# Editing an antibody against an N-acetyltransferase domain-containing protein

The target, an N-acetyltransferase domain-containing protein (possibly one domain of it): MQIQITDTVTEDDQNALLTGLRAYNLQFLKTSNFGDLAVYWRDERNEILGGLIGKIKGEWLCIEFLWMHESLRKGGYGTKLMQAAEQTARERGCLHALVDTMSFQALPFYQKNGYQLQMTLEDFPEKGAARHYLSKSF

The starting antibody Fv, numbered sequentially along each chain: VH: QVQLQESGAEVMKPGASVKISCKATGYISTDSVSEWVKQRPGHGLEWIGEILPGSGLTYYNEKFKGKATFTADTSSNTAYMQLSSLTSEDSAVYYCARTDDGEKYWGQGTTLTVSS VL: DIELTQSPATLSVTPGDSVSLSCRASQSVLPILHWYQQKSHESPRLLIKYATTLESGIPSRFSGSGSGTDFTLSINSVETEDFGMYFCQQDLDHPYTFGGGTKLEIK

Structure prediction before any mutation:
């Protein structure tokens, strides 16, 4: 038995760890409701003008990315992305949503969409910035 | 109080052009989306399109491409719609609407009559 | 284009009655469906946004339900000021579209 330290994560090694973790977690979890969710605004050339990517984890939608092209930020398109993502998540059995955002990004936007601040990490990723974690129950 | 004031009623001859204005007063972002809607008896409400003044981005319903042209003047918080090559089919009430932070405001409507 | 079909076309009621208006979409509009009231010679007035959210200043006797393709506007105990036209609108996909309307009139 030997220790290996590396900055390279192969897909096979990652899958080995995930398989072990999932096998352990099955002793405690009954849900198998896991998957990806994405909602995009696309232009006539099929290029992304904005979008949301998240994961469904049991009864939770976990929003990982939200971005809107600057040209669309005042047009209500962000709220429509949130509505679409949340409705799709509800249809897949979610009761809650989780998002994290930087202090200089979208905190007021999420609060207007019914998200409540749960935690703040100060000095993340560096001094003078913060990371906010917000949740919403459907 | 946010209010949208449209230009007054117009009577025009076929083939002419008209420019309808929609001025916002009260506190509303000058970058808020402006939309235009046509209403005729028997045809209901038809969305003509929208303009995002901050970027100048415009979207037109295909039915109105070449008919309608949107512009905006952010300094006066006024949106404009020009209708060209007028026909009797363009006789209608035209509404402007603005959306800001999830709130929607409507103008009072502009009646356009196109007659020979 | 996403077609919105409203029914009934006309609904005749007495003040105090409770009513439901239907809007069906030709494809899913998720919850991105709004309800408007329009009285004679007036501009549309937003009542319900995103299928279920009551617009500020709208009486609580109005409510909305549904998602996907089937939506309902409900008015609990109709008042005389409620008579007029009601439209649904989707603004998910361009071109945005309206339903043909339901006329709520006094019996």
């Amino acid at each position: 038995m030997q220790i290996q330290i590396t900055d390279t994560v192969t897909e096979d090694d990652q899958n080995a760890l995930l398989t072990g973790l999932r096998a352990y977690n099955l002793q405690f979890l009954k849900t198998s409701n896991f998957g990806d969710l994405a909602v995009y605004w696309r232009d006539e050339r099929n290029e992304i003008l904005g979008g949301l990517i998240g994961k469904i984890k049991g009864e939770w939608l976990c929003i990982e990315f939200l971005w809107m092209h600057e040209s669309l930020r005042k047009g209500g398109y962000g709220t429509k992305l949130m509505q679409a993502a949340e409705q799709t998540a509800r249809e897949r059995g979610c009761l809650h949503a989780l998002v994290d955002t930087m202090s200089f990004q979208a905190l007021p936007f999420y609060q207007k969409n019914g998200y409540q601040l749960q935690m703040t990490l100060e000095d993340f990723p560096e001094k003078g910035a913060a990371r906010h974690y917000l949740s919403k129950s459907f | 109080q946010v209010q949208l004031q449209e230009s007054g009623a117009e009577v025009m001859k076929p083939g002419a052009s008209v420019k309808i204005s929609c001025k916002a007063t009260g506190y509303i972002s000058t970058d808020s989306v402006s939309e235009w809607v046509k209403q005729r008896p028997g045809h209901g409400l038809e969305w003509i399109g929208e303009i995002l003044p901050g970027s100048g981005l415009t979207y037109y319903n295909e039915k109105f491409k070449g008919k309608a042209t949107f512009t905006a003047d952010t300094s006066s918080n006024t949106a404009y719609m020009q209708l060209s090559s007028l026909t009797s089919e363009d006789s209608a009430v035209y509404y402007c609407a603005r959306t800001d932070d999830g709130e929607k405001y409507w103008g009072q409507g502009t009646t356009l009559t196109v007659s020979s | 284009d996403i077609e919105l079909t409203q029914s009934p076309a006309t609904l005749s009621v007495t003040p105090g009655d409770s009513v439901s208006l239907s809007c069906r979409a030709s494809q899913s509009v998720l919850p991105i469906l709004h309800w408007y009231q329009q009285k004679s010679h007036e501009s549309p007035r937003l009542l319900i946004k995103y299928a279920t959210t009551l617009e500020s200043g709208i009486p609580s006797r109005f409510s909305g339900s549904g998602s996907g393709t089937d939506f309902t506007l409900s008015i609990n105990s109709v008042e005389t000021e409620d008579f007029g036209m009601y439209f649904c609108q989707q603004d998910l996909d361009h071109p945005y579209t309206f339903g043909g309307g339901t006329k709520l009139e006094i019996k």

All structures and changes in binding described here were predicted by computation, and none was measured.

Step 1. Heavy Ser55→Asp + light Asp91→Gly was predicted to bind worse than the starting design, which remained the template, the best design so far. Heavy Ser55 had hydrogen-bonded to the backbone of target Ser71, while light Asp91 had held target Lys80 through a salt bridge and a backbone hydrogen bond. The variant could not be placed reliably on the target. Glycine cannot supply the salt bridge, a plausible cost, but either edit could have been responsible.

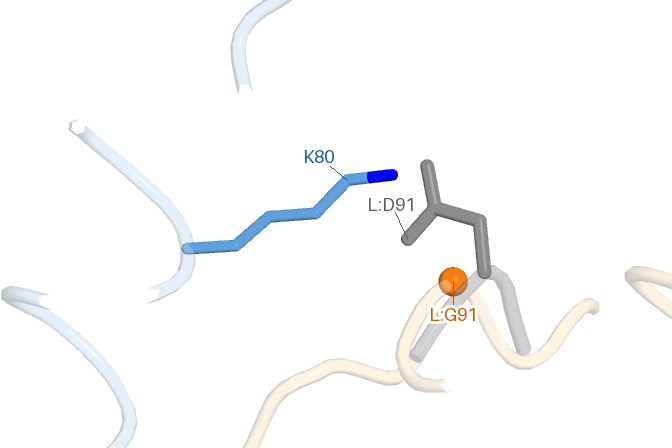
Light Asp91→Gly beside target Lys80, with the variant laid onto the template's pose, the old side chain in gray, the new residue in orange and the target in blue. These views use one predicted model apiece and draw its polar contacts as dashes; the text counts only contacts that most of the models share.

Step 2. With heavy Val33→Phe, the antibody was predicted to bind much worse. The valine, in CDR-H1, had rested against target Gly75, and the variant's position was uncertain. A glycine lets neighbors approach its backbone closely, so a spot that suited valine may have been too tight for an aromatic ring.

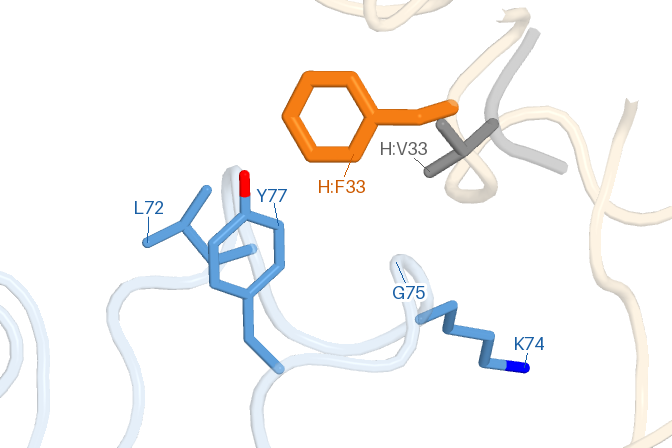
Heavy Val33→Phe with target Leu72, Lys74, Gly75 and Tyr77.

Step 3. Light Ile32→Trp made predicted binding much worse. Isoleucine in this CDR-L1 position had lain against target Lys80, whose long hydrocarbon stem offers a nonpolar surface. No dependable arrangement emerged for the tryptophan variant, so crowding by its large indole ring is only an inference.

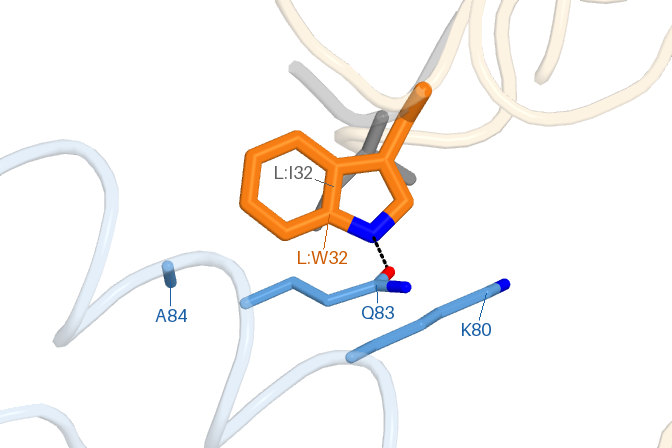
Light Ile32→Trp with target Lys80, Gln83 and Ala84.

Step 4. Light Ile32→Thr was predicted to bind about as well as the template and was not adopted. Threonine preserved the contact with target Lys80. Like isoleucine, it branches close to the backbone, which suggests that a compact shape mattered more here than a wholly nonpolar surface.

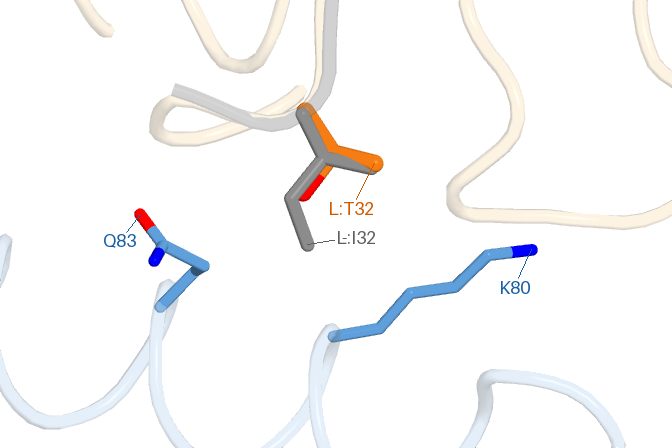
Light Ile32→Thr beside target Lys80 and Gln83.

Step 5. Heavy Ser55→Asn left predicted binding essentially unchanged, and the template kept its serine. The asparagine in CDR-H2 still touched target Ser71 but made no hydrogen bond to its backbone. Elsewhere, light Ile32 gained contact with target Gln83. The lost bond may have been worth little, or the new contact may have offset it.

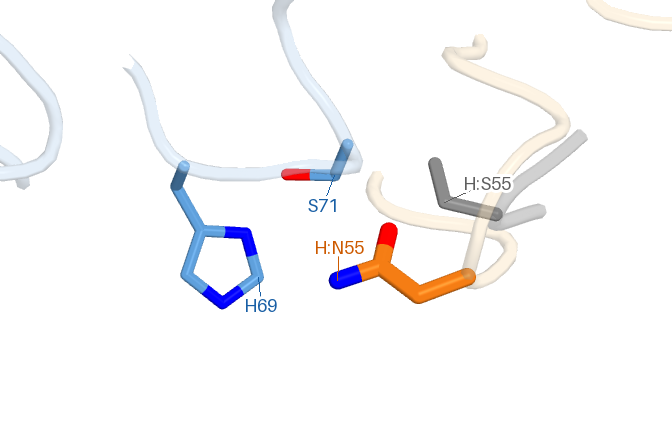
Heavy Ser55→Asn near target His69 and Ser71.

Step 6. For light Tyr50→His + light His94→Ile, the prediction was much worse binding. Light Tyr50 in CDR-L2 had leaned on target Thr79 and Gln83, and light His94 in CDR-L3 had hydrogen-bonded to target Tyr77. Histidine offers a smaller ring than tyrosine, and an isoleucine side chain cannot hydrogen-bond. Either loss could have mattered, but the modelled complex was too uncertain to show the new contacts.

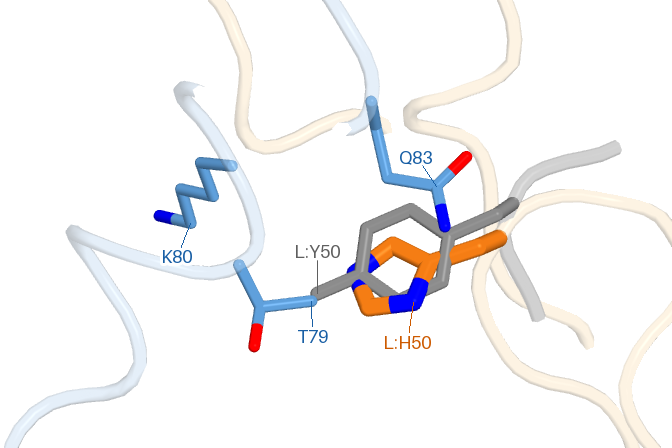
Light Tyr50→His with target Thr79, Lys80 and Gln83.

Step 7. Light Pro31→Asn was predicted to bind much better, and this variant became the template. Proline in CDR-L1 had simply rested against target Gln83 and Gln87, a helical turn apart. Asparagine kept the contact with Gln87 and formed a hydrogen bond to Gln83. Its neighbors also reached further, light Leu30 to target Gln87 and light Ile32 to target Gln83. An amide is a natural partner for glutamine, since both donate and accept hydrogen bonds, and removing the rigid proline may also have let the loop settle against the helix.

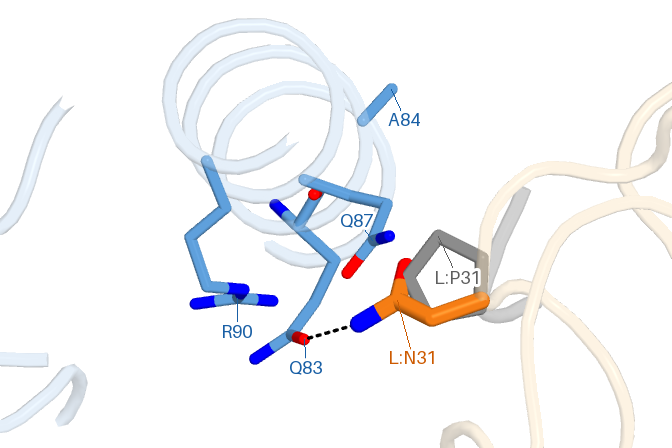
Light Pro31→Asn with target Gln83, Ala84, Gln87 and Arg90.

Step 8. After light Asn31→Tyr, the antibody was predicted to bind much worse than the new template. The edit removed the amide that had bonded to target Gln83, and no trustworthy placement was found. Tyrosine can also hydrogen-bond, but its hydroxyl sits beyond a bulky ring, probably too far out to do the same job.

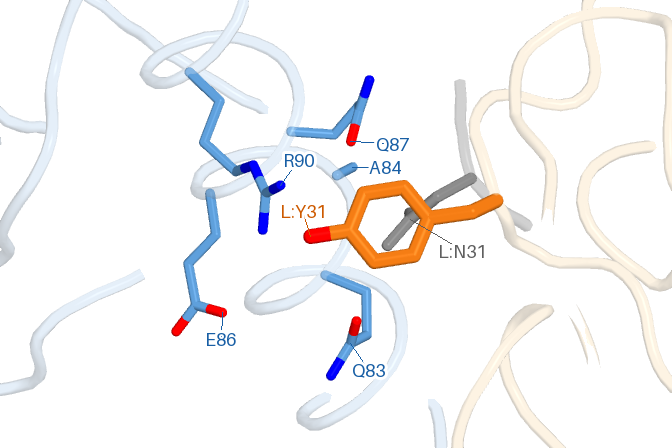
Light Asn31→Tyr with target Gln83, Ala84, Glu86, Gln87 and Arg90.

Step 9. Heavy Glu50→Phe + light Tyr50→His gave much worse predicted binding. Heavy Glu50 in CDR-H2 had hydrogen-bonded to target Tyr77, which a phenylalanine ring could not replicate, and light Tyr50 had covered target Thr79, Lys80 and Gln83. How the variant would sit was unclear. As in step 6, the histidine came with the removal of a partner for target Tyr77, so its own effect remained unknown.

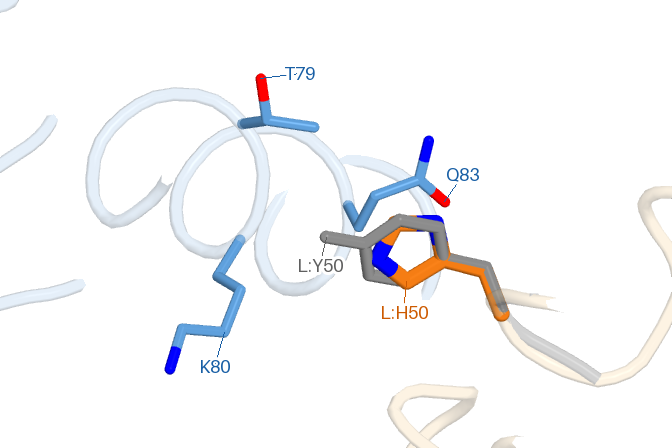
Light Tyr50→His, laid onto the template's pose, with target Thr79, Lys80 and Gln83.

Step 10. Heavy Val33→Phe, now made on the template carrying light Asn31, was predicted to bind worse. The ring met target Leu72 and Tyr77 instead of Gly75. Meanwhile, heavy Leu52 lost its packing against target Leu72, heavy Asp101 against target Lys112, and light Ile32 against target Lys80. Such scattered losses suggest that making room for the ring shifted the wider interface.

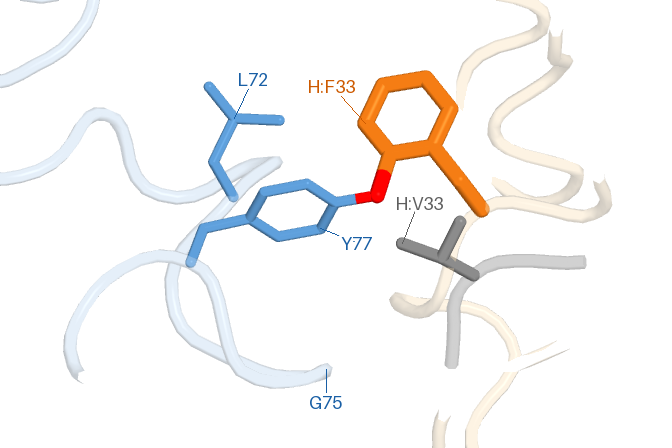
Heavy Val33→Phe with target Leu72, Gly75 and Tyr77.

Step 11. With heavy Ser55→Arg + heavy Thr99→Ile, predicted binding stayed about the same, and neither edit was kept. Arginine touched target His69 as well as Ser71. In CDR-H3, isoleucine sat against target Gly75, where threonine had only grazed the loop. Heavy Asp101 exchanged its packing against target Lys112 for a backbone hydrogen bond. The contacts alone did not explain why these additions brought no benefit.

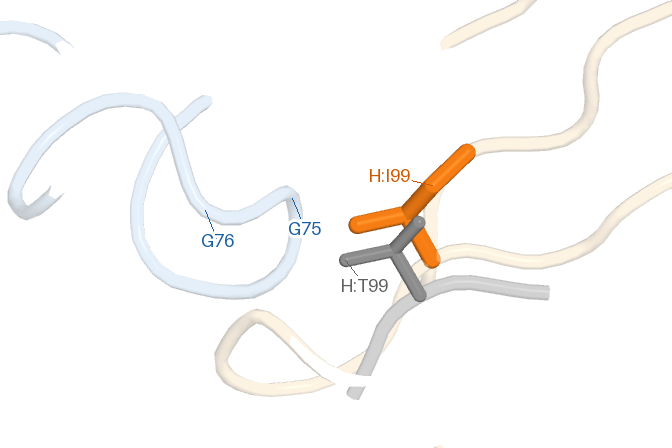
Heavy Thr99→Ile beside target Gly75 and Gly76.

Step 12. Light Asn31→Pro + light Tyr96→Phe was predicted to bind much worse. Restoring proline removed the hydrogen bond to target Gln83. In CDR-L3, losing the tyrosine hydroxyl removed hydrogen bonds to target Tyr77 and Lys80, leaving the ring scarcely in contact. Light Leu30 also parted from target Gln87, and light Tyr50 from target Lys80. Undoing step 7 could account for a large drop by itself, so the cost of the phenylalanine was not established.

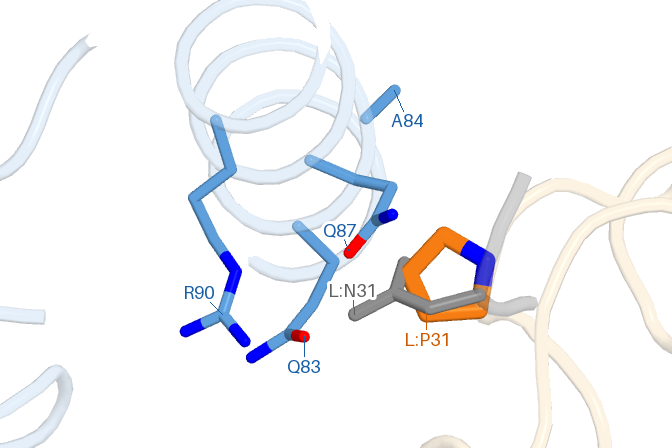
Light Asn31→Pro with target Gln83, Ala84, Gln87 and Arg90.

Step 13. Light Leu30→Ala + light Tyr50→Phe worsened predicted binding. Alanine still touched target Ala84 and Gln87, and phenylalanine still met target Thr79, Lys80 and Gln83. New contacts even appeared, including a hydrogen bond from light Ser67 to target Gln87. The contacts therefore did not explain the result, although the smaller side chains may have buried less surface.

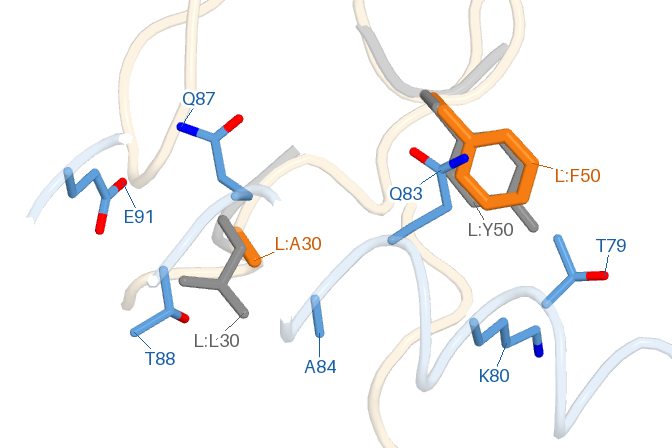
Light Leu30→Ala + light Tyr50→Phe with target Thr79, Lys80, Gln83, Ala84 and Gln87.

Step 14. Heavy Gly102→Asp + heavy Lys104→Gln was predicted to bind better, and both edits entered the template. Neither CDR-H3 position had been in steady contact before. The aspartate now lay against target Thr79, hydrogen-bonded to it and formed a salt bridge with target Lys112, while heavy Asp101 lost its packing against that lysine. The glutamine made no lasting contact. Aspartate is thus the likelier contributor, but removing a positive charge could also have helped near the target's lysines, and neither edit was tried alone.

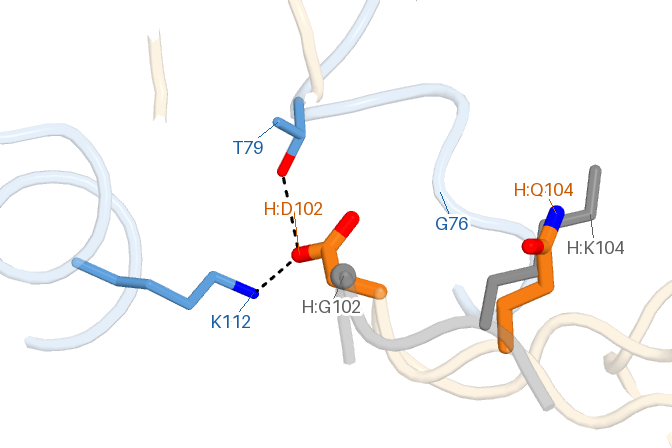
Heavy Gly102→Asp + heavy Lys104→Gln with target Gly76, Thr79 and Lys112.

Step 15. Light Ile32→Gly was predicted to bind much worse, and the template stood. Isoleucine had spanned target Lys80, Gln83 and Ala84, whereas glycine held no steady contact. Added packing between light Asp91 and target Lys80 did not compensate. Together with the threonine and tryptophan variants, this suggested that the position needed a side chain of moderate size.

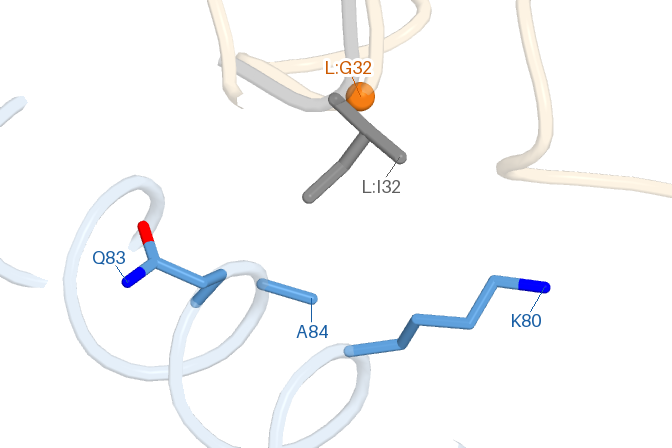
Light Ile32→Gly with target Lys80, Gln83 and Ala84.

The best design was the template from step 14, carrying light Pro31→Asn + heavy Gly102→Asp + heavy Lys104→Gln. It was predicted to bind much better than the starting design, and its interface was modelled with moderate confidence.

Final sequence: VH: QVQLQESGAEVMKPGASVKISCKATGYISTDSVSEWVKQRPGHGLEWIGEILPGSGLTYYNEKFKGKATFTADTSSNTAYMQLSSLTSEDSAVYYCARTDDDEQYWGQGTTLTVSS VL: DIELTQSPATLSVTPGDSVSLSCRASQSVLNILHWYQQKSHESPRLLIKYATTLESGIPSRFSGSGSGTDFTLSINSVETEDFGMYFCQQDLDHPYTFGGGTKLEIK

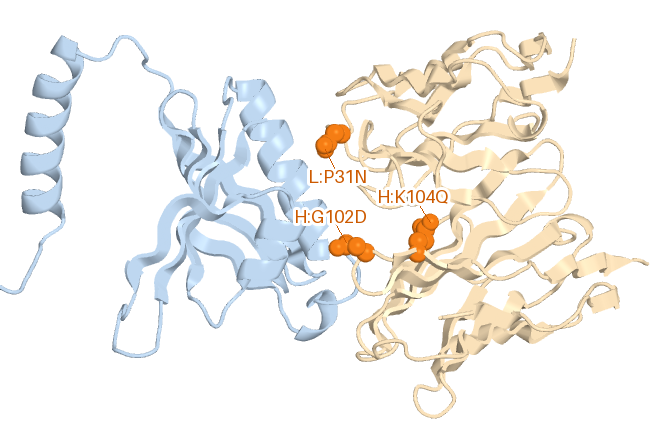
The whole final complex, with the target in pale blue, the antibody in pale orange and the side chains that differ from the start as orange spheres.

The predictions favored a light chain fitted closely to the target helix from Thr79 to Gln87. The clearest preference was for asparagine at light 31, a short amide able to bond to target Gln83, beside a medium, branched side chain at light 32. Light Leu30 and Tyr50 supplied the surrounding packing, while acidic light Asp91 and the hydroxyl of light Tyr96 engaged target Lys80.

On the heavy chain, the predictions favored a compact Val33 against target Gly75 and a more acidic CDR-H3, with Asp101 and Asp102 paired with target Lys112. Heavy Glu50 provided a polar partner for target Tyr77, and heavy 55 tolerated some variation. The changes to avoid were large aromatic rings at heavy 33, light 31 or light 32, proline at light 31, glycine at light 32, and trimming light Leu30 and Tyr50 together. Removing polar partners of target Tyr77 and Lys80 also accompanied worse predicted binding, though those edits were only tried in pairs.